# Shaping a nanobody against a DUF1870 protein

A glutamate juts from a helix in the middle of this binding site, offering a charged tip for hydrogen bonds and a short carbon stem for packing. It belongs to our target, a DUF1870 domain-containing protein from Enterobacterales. The binder is a 120-residue nanobody.

Target sequence: MNNFELKQLRKLLFLSPSEAAEEIGNVETRTWQRWEKGERAIPLDVISKIQMLALTRQERLSVEPDSNDYNYQYIELFDDFINVSGVKSIVKWRLAQSVAAQLLLERESEAWRMEEIIQDEG

Starting nanobody: DVQLVESGGGLVQAGGSLRLSCAASGFTVGKAPMYWGRQAPGKGREWVSFIFSKGGRTAYASSVKGRFTISRDNAKNTLYLQMNNLKPEDTALYYCAKLFPGSPAGWFSWGQGTQVTVSS

Predicted starting complex, target first:
């Protein structure tokens, strides 16, 4: 994995550089940014962790829209994600957002769309 | 209950081969996303090979690509890892895992592992 691939996987997972640095790298944001710029070698454990997250994302995208397992929602706020799922994890929250965003063309998931957004257009 | 029991580990010389087995119960292996991971002494866990729930799609960590092959036998409800051209760096506790993709949180169920030791 090179620096370009690291950056693209982070973006695919909807993680900011600071979130990825903390949650995946256990480093300061500047260290993560140096990895993405190719100024420093990416540790093997970081490579393994982000790759596993990307594989998990890809598997979740294969869940059938009409199965009992097809219940992804795009949840904008982390606190709301915690309330719905019981899970306090930035990585898992962002993974769920990334999956939900990719599935926007899957019309069976329209129930997670905010049909009442019109009231927020003020 | 999901249960995973790994076997087939042992001591082998560098360049040798081993086939690991993961006997599964409580779910159908052919319909589940599964993977092999490993943990070397004093190191974190790393994924080695992944098999997706659909078809024969597989993925490998770069350190094992071309040497290791993941497969499953749905009739025996068993996951396999064929390991060829083994190197001392492959020495680790190997475990299989099942991913639960339907939850927003995502979950794994893990076996206890089987030890692989590659002597130089």
């Amino acid at each position: 994995m090179n620096n370009f691939e690291l950056k693209q996987l982070r973006k695919l997972l909807f993680l900011s550089p600071s979130e990825a640095a903390e949650e995946i790298g256990n480093v300061e944001t500047r260290t993560w940014q140096r990895w993405e710029k190719g100024e420093r070698a990416i540790p093997l454990d970081v490579i393994s962790k982000i790759q596993m997250l990307a594989l998990t994302r890809q598997e979740r995208l294969s869940v059938e829209p009409d199965s009992n397992d097809y219940n992804y929602q795009y949840i904008e706020l982390f606190d709301d994600f915690i309330n719905v799922s019981g899970v306090k994890s930035i990585v898992k929250w962002r993974l769920a957002q990334s999956v939900a965003a990719q599935l926007l063309l899957e019309r069976e998931s329209e129930a997670w769309r905010m049909e009442e957004i019109i009231q927020d257009e003020g | 209950d999901v249960q995973l029991v790994e076997s087939g580990g042992g001591l082998v010389q560098a360049g040798g081969s081993l086939r690991l087995s993961c006997a599964a119960s409580g779910f159908t292996v052919g319909k589940a996303p599964m993977y092999w991971g490993r943990q070397a002494p004093g190191k974190g866990r790393e994924w080695v090979s992944f098999i997706f729930s659909k078809g024969g799609r597989t993925a490998y960590a770069s350190s094992v690509k071309g040497r290791f092959t993941i497969s499953r036998d749905n009739a025996k409800n068993t996951l396999y890892l064929q390991m060829n051209n083994l190197k001392p760096e492959d020495t680790a506790l190997y475990y299989c895992a099942k991913l639960f993709p339907g939850s927003p949180a995502g979950w794994f169920s893990w076996g206890q592992g089987t030890q692989v030791t590659v002597s130089s």

Every structure and binding outcome here is a computer prediction, and none is measured in the lab. Residues are numbered sequentially along each chain, not by an antibody scheme.

That glutamate is the target's Glu59, and all three binding loops of the nanobody (CDR1, CDR2 and CDR3) reach it. Each design edits the current lead, the best nanobody so far, and is compared with it.

## 1. Ser53→Asn

Q: In CDR2, Ser53 hydrogen-bonds to the target's Glu59 through both backbone and side chain. Is Ser53→Asn predicted to bind better, worse or equivalently?

A: Worse. Asn53 keeps the backbone bond but loses the side-chain one, which probably costs more than new packing between the binder's Phe50 and Glu59 returns.

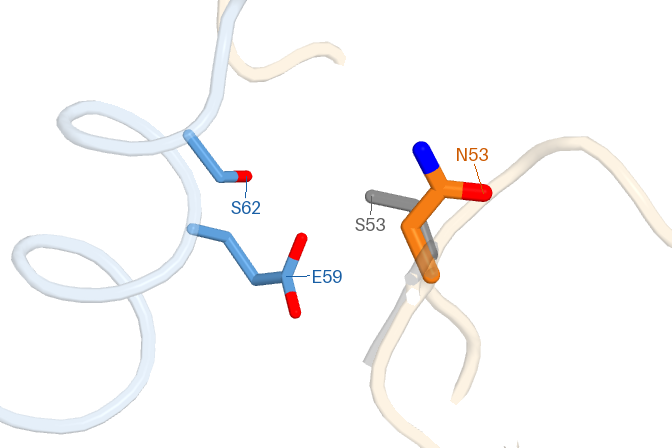
Ser53→Asn near target Glu59 and Ser62, with the old side chain gray, the new one orange and target residues blue. Throughout, dashed lines are the polar contacts of just the one model drawn; a bond that most other predictions lack is treated as absent in the text.

## 2. Gly102→His

Q: Gly102 in CDR3 only grazes the target's Asp69, Asn71 and Tyr72. Does Gly102→His enhance predicted binding?

A: Yes, and it becomes the current lead. His102 rests against target Val63 and Asp69. Elsewhere in the binder, Ala105 gains a backbone hydrogen bond to target Lys92, while Pro101 leaves Val63. Replacing a flexible glycine may steady the loop, which could matter more than histidine's own contacts.

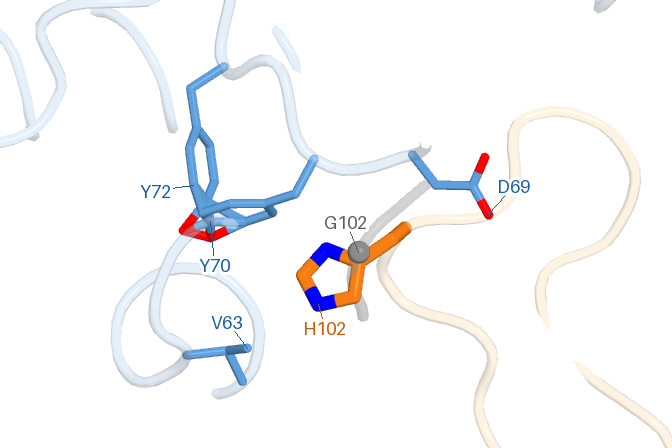
Gly102→His with target Val63, Asp69, Tyr70 and Tyr72.

## 3. Phe52→Val

Q: Phe52 in CDR2 lies across the target's Leu55, Gln58 and Glu59. Is Phe52→Val a predicted improvement over the current lead?

A: No, it's a large step backward, and no reliable bound arrangement emerges. Valine is probably too short to cover the stretch of helix that the aromatic ring spans.

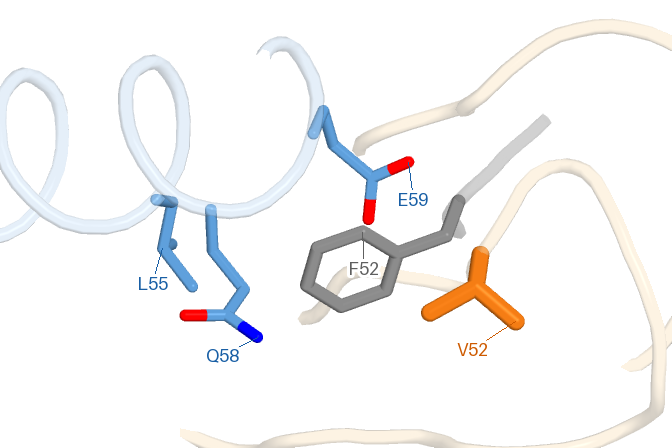
Phe52→Val with target Leu55, Gln58 and Glu59.

## 4. Pro33→Ala

Q: Pro33 in CDR1 sits against the target's Glu59. Should we expect Pro33→Ala to give a better, worse or equivalent binder?

A: A better one, and the edit is carried forward. Ala33 still touches Glu59. The binder's Pro101 shifts from Glu59 to target Val63, and its His102 loses contact with target Asp69. A small residue without proline's ring may let the loops settle more comfortably.

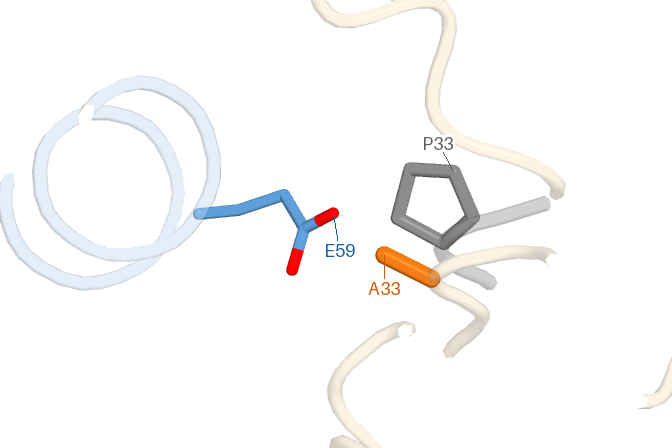
Pro33→Ala beside target Glu59.

## 5. Pro101→Glu

Q: Pro101 in CDR3 touches the target's Val63 and makes a backbone hydrogen bond to its Arg60. Does Pro101→Glu enhance modelled binding?

A: No, it is essentially unaltered. Glu101 puts a negative charge near target Glu59, while the binder's His102 moves from Val63 to target Asp69. The contacts don't explain why the like charges are tolerated.

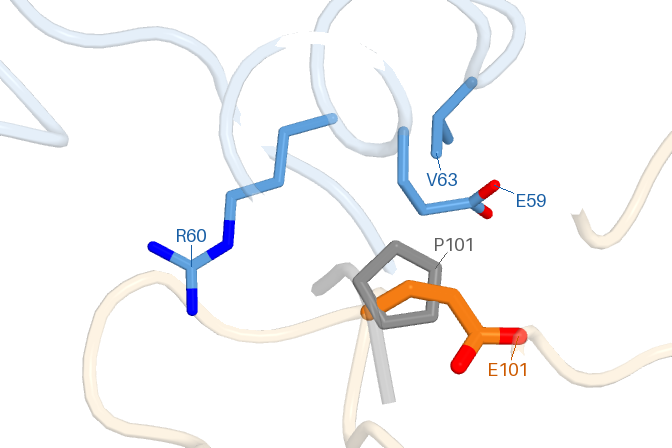
Pro101→Glu with target Glu59, Arg60 and Val63.

## 6. Ser103→Thr

Q: Ser103 in CDR3 has no lasting contact with the target. Is Ser103→Thr expected to improve on the current lead?

A: No, it's on par. Thr103 makes a backbone hydrogen bond to target Arg60, but such a bond doesn't require threonine, and the extra methyl group seems to add little.

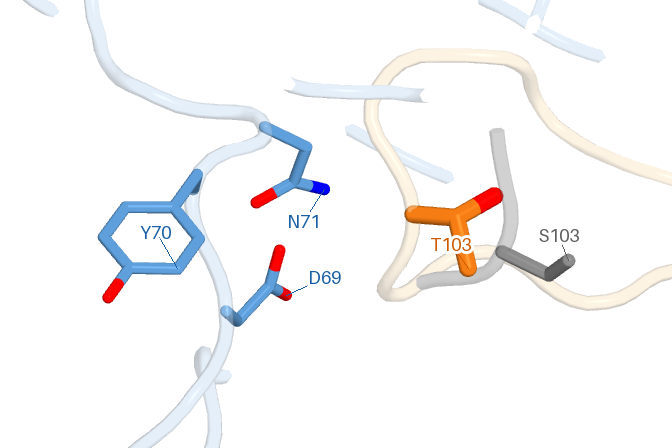
Ser103→Thr with target Asp69, Tyr70 and Asn71.

## 7. His102→Asn

Q: The binder's His102 leans on target Val63. Is His102→Asn computed to be better, worse or equivalent?

A: Equivalent. Asn102 meets target Asp69 and hydrogen-bonds to target Tyr72, while the binder's Pro101 loses its Val63 contact. The position appears to accept different ways of meeting this surface.

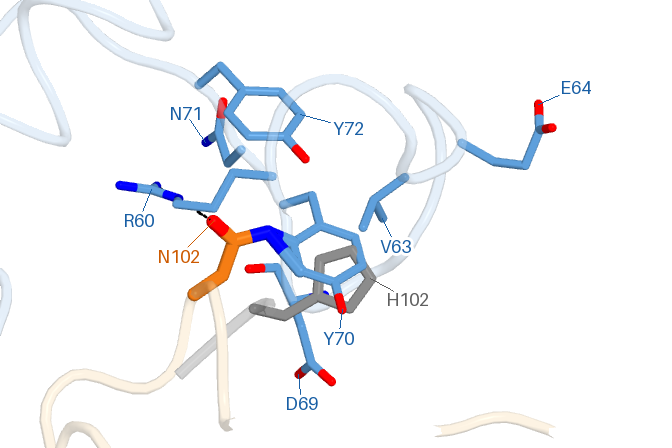
His102→Asn with target residues including Val63, Asp69 and Tyr72.

## 8. Pro101→Ser

Q: The binder's Pro101 still contacts target Val63 and bonds through its backbone to target Arg60. Does Pro101→Ser enhance predicted binding?

A: No, it stays about the same. Ser101 turns to target Glu59, touching it and forming a hydrogen bond. The backbone of the binder's Gly106 picks up a bond to Arg60, which may offset what is lost.

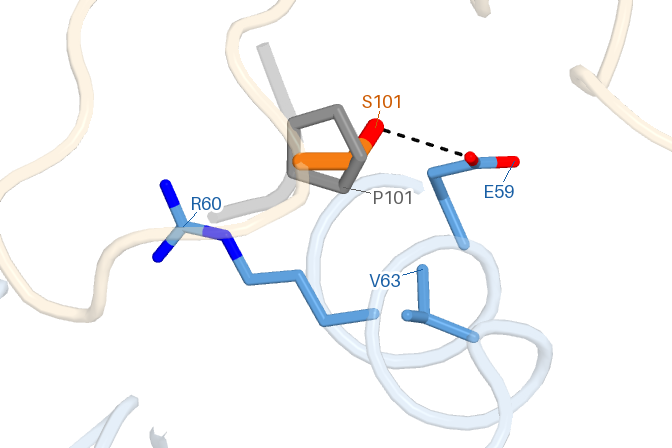
Pro101→Ser with target Glu59, Arg60 and Val63.

## 9. His102→Thr

Q: His102 in CDR3 has target Val63 as its packing partner. Is His102→Thr a modelled improvement?

A: No, it's level with the current lead, although Thr102 only brushes Val63. Since histidine, asparagine and threonine fare alike, the earlier gain here plausibly comes from removing glycine's flexibility.

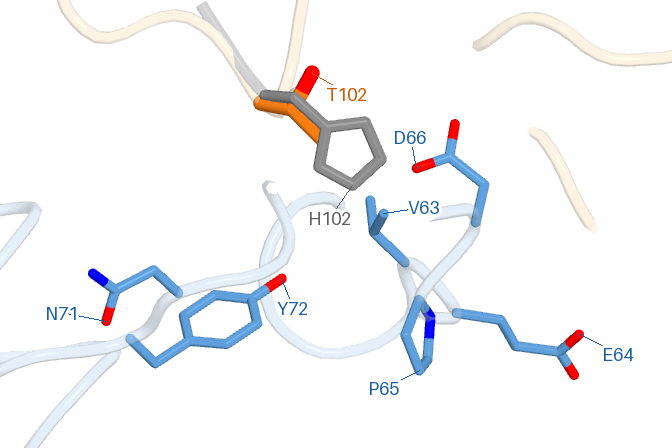
His102→Thr with target residues including Val63, Asp66 and Tyr72.

## 10. Ala105→Ile

Q: Ala105 in CDR3 hydrogen-bonds through its backbone to target Lys92. What is the prediction for Ala105→Ile: better, worse or equivalent?

A: Equivalent. Ile105 reaches target Val87, but the Lys92 bond is absent. The hydrophobic contact may roughly pay for the lost polar one.

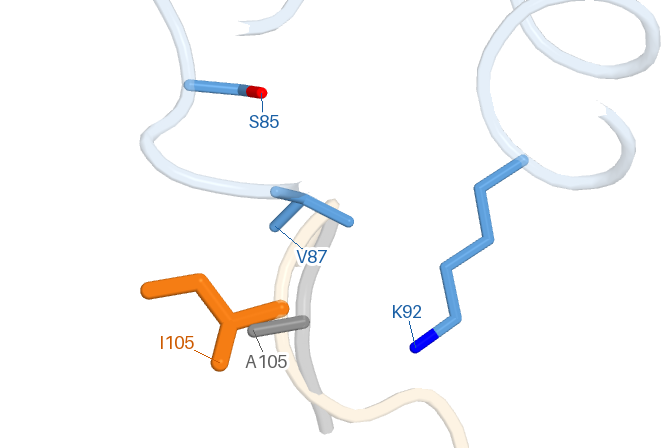
Ala105→Ile with target Ser85, Val87 and Lys92.

## 11. Ser53→His

Q: The binder's Ser53 holds target Glu59 with its hydroxyl and its backbone. Does Ser53→His enhance computed binding?

A: No, it is about unchanged. His53 keeps both kinds of hydrogen bond and lies against target Glu59, Ser62 and Val63, while the binder's Lys54 loses its bond to the Ser62 backbone. A larger side chain seems acceptable if it still bonds to the glutamate.

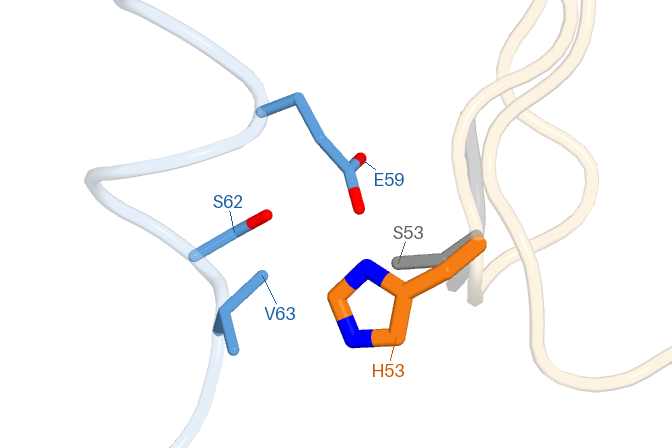
Ser53→His with target Glu59, Ser62 and Val63.

## 12. Pro104→Ile

Q: Pro104 in CDR3 touches the target's Ser85. Is Pro104→Ile predicted to improve on the current lead?

A: Yes, it's an improvement, and it joins His102 and Ala33 in the current lead. Ile104 keeps Ser85 and reaches target Tyr70 and Phe81, whose rings likely suit its branched, hydrophobic side chain. The binder also gains a salt bridge from Lys54 to target Glu64 and a backbone hydrogen bond from Pro101 to target Asn71.

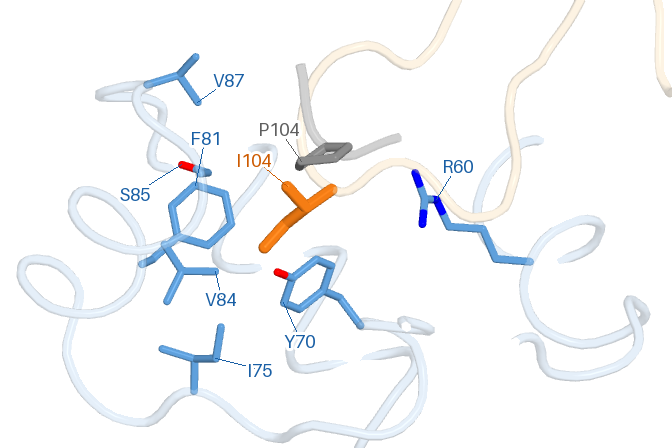
Pro104→Ile with target residues including Tyr70, Phe81 and Ser85.

## 13. Phe108→Pro

Q: Phe108 in CDR3 rests on the target's Met52. Is Phe108→Pro modelled as a better, worse or equivalent binder?

A: A worse binder. Pro108 makes no stable contact, and the binder's neighbouring Trp107 loses target Leu53 and Thr56. Its His102 also leaves target Asp66, though its Gly106 gains a backbone bond to target Lys92. Besides removing an aromatic ring, proline probably distorts the loop.

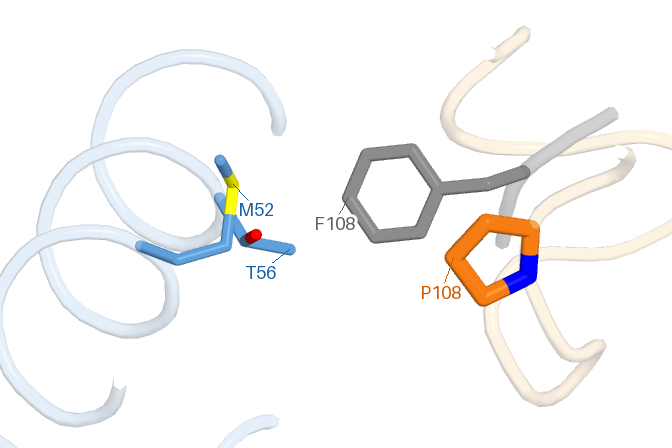
Phe108→Pro with target Met52 and Thr56.

## 14. Ala105→Val

Q: The binder's Ala105 now touches target Val87 as well as bonding to target Lys92. Does Ala105→Val enhance predicted binding?

A: No, it reduces it. Val105 keeps the same contacts, so they don't explain the drop. Isoleucine is tolerated here alongside the binder's earlier Pro104, so perhaps Ile104 leaves less room for a branched neighbour.

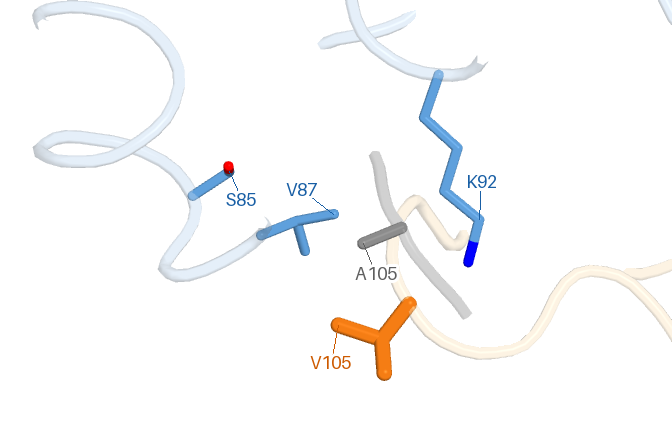
Ala105→Val with target Ser85, Val87 and Lys92.

## 15. Ala33→His

Q: Ala33 in CDR1 contacts the target's Glu59. Is Ala33→His an expected improvement?

A: No, it's a major step backward, and the nanobody can no longer be placed on the target with confidence. Alanine and proline both fit here, which suggests that histidine is too bulky.

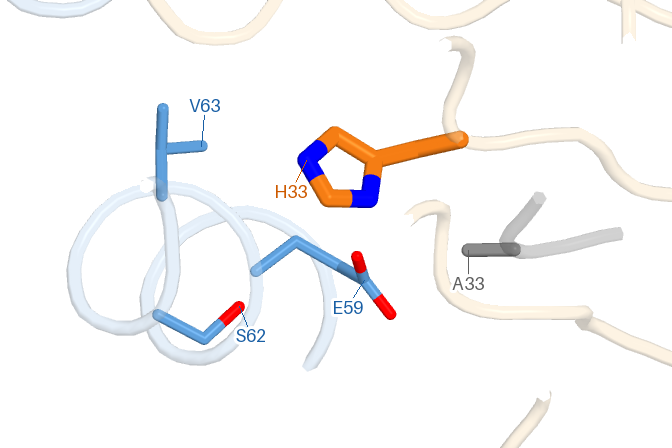
Ala33→His with target Glu59, Ser62 and Val63.

## 16. Ser53→Asn

Q: In the current lead, Ser53 retains its backbone and side-chain bonds to target Glu59. Is Ser53→Asn predicted to be better, worse or equivalent in this setting?

A: Worse. Again only the backbone bond survives, although the binder's His102 gains packing against target Asp69. Asparagine can donate hydrogen bonds, but its geometry apparently suits this spot less well than that of serine or histidine.

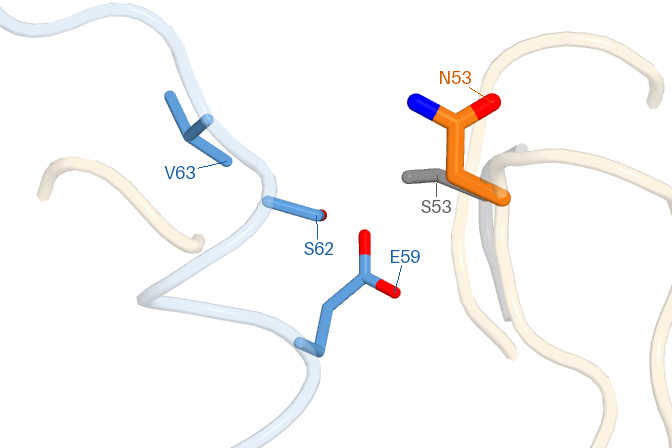
Ser53→Asn with target Glu59, Ser62 and Val63.

## 17. His102→Glu

Q: The binder's His102 now sits against target Val63 and Asp66 and hydrogen-bonds to target Asp69. Does His102→Glu enhance modelled binding?

A: No, it weakens it. Glu102 finds no lasting partner. This acidic target loop likely repels a negative side chain, a problem that histidine, asparagine and threonine avoid.

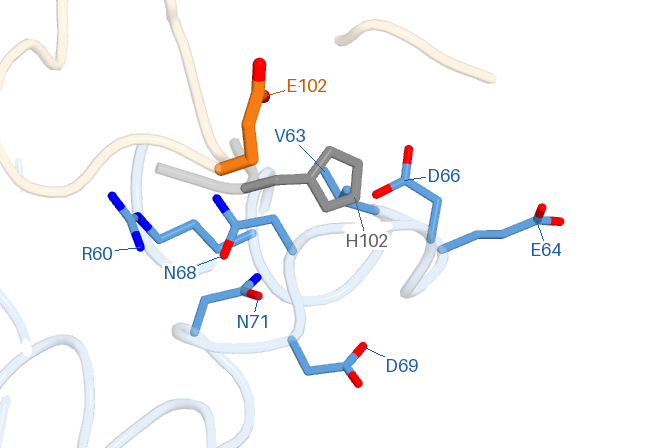
His102→Glu with target residues including Val63, Glu64, Asp66 and Asp69.

## 18. Pro101→Ser

Q: The binder's Pro101 touches target Val63, and its backbone now bonds to target Arg60 and Asn71. Is Pro101→Ser a predicted improvement here?

A: No, it's a step backward. Ser101 again touches and hydrogen-bonds to target Glu59, and CDR3 rearranges. Its Gly106 replaces Ser103 in bonding to Arg60, and its His102 loses target Asp66. Its Ile104 trades target Phe81 for Ile75, leaving Phe81 to the binder's Ala105. The same edit is neutral in design 8, so proline may matter more once the loop has Ile104 to hold in place.

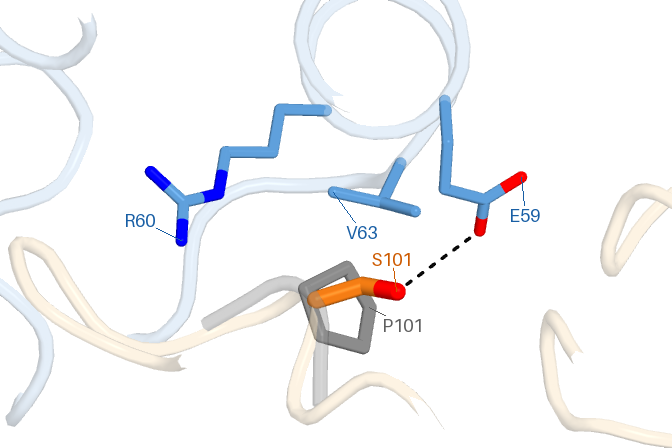
Pro101→Ser with target Glu59, Arg60 and Val63.

## What this target wants

The best overall is design 12, which carries Pro33→Ala + Gly102→His + Pro104→Ile and is predicted to bind far better than the start, with a confidently modelled interface.

Final nanobody: DVQLVESGGGLVQAGGSLRLSCAASGFTVGKAAMYWGRQAPGKGREWVSFIFSKGGRTAYASSVKGRFTISRDNAKNTLYLQMNNLKPEDTALYYCAKLFPHSIAGWFSWGQGTQVTVSS

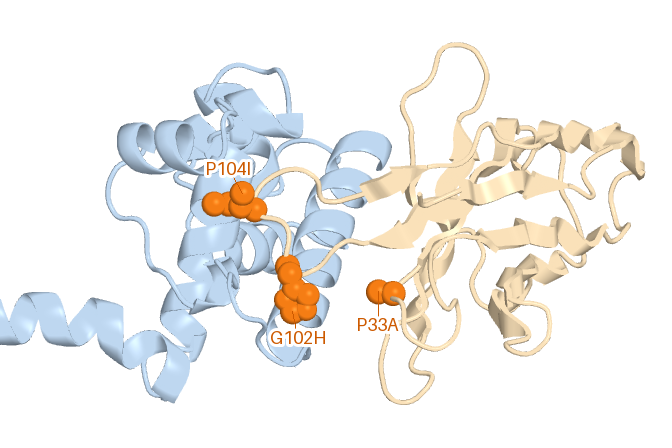
The whole final complex, with the target pale blue, the binder pale orange and the side chains that differ from the start as orange spheres.

Along the target helix bearing Met52, Leu55 and Thr56, the predictions favor aromatic and hydrophobic cover, supplied by the binder's Tyr35, framework Trp47, Phe50, Phe52, Leu99, Trp107 and Phe108. Around target Glu59, they favor a small residue at binder position 33 and a well-placed hydrogen-bond donor at 53, with the binder's Lys54 pairing with target Glu64 nearby.

In CDR3, they favor isoleucine at 104 against target Tyr70 and Phe81, accompanied by proline at 101 and alanine at 105. Binder position 102 does best with a polar side chain that carries no negative charge.

The edits to avoid in the binder, by these predictions, are above all adding bulk at 33 and shrinking Phe52, followed by asparagine at 53, glutamate at 102 and proline at 108. With Ile104 in place, serine at 101 and valine at 105 are also disfavored.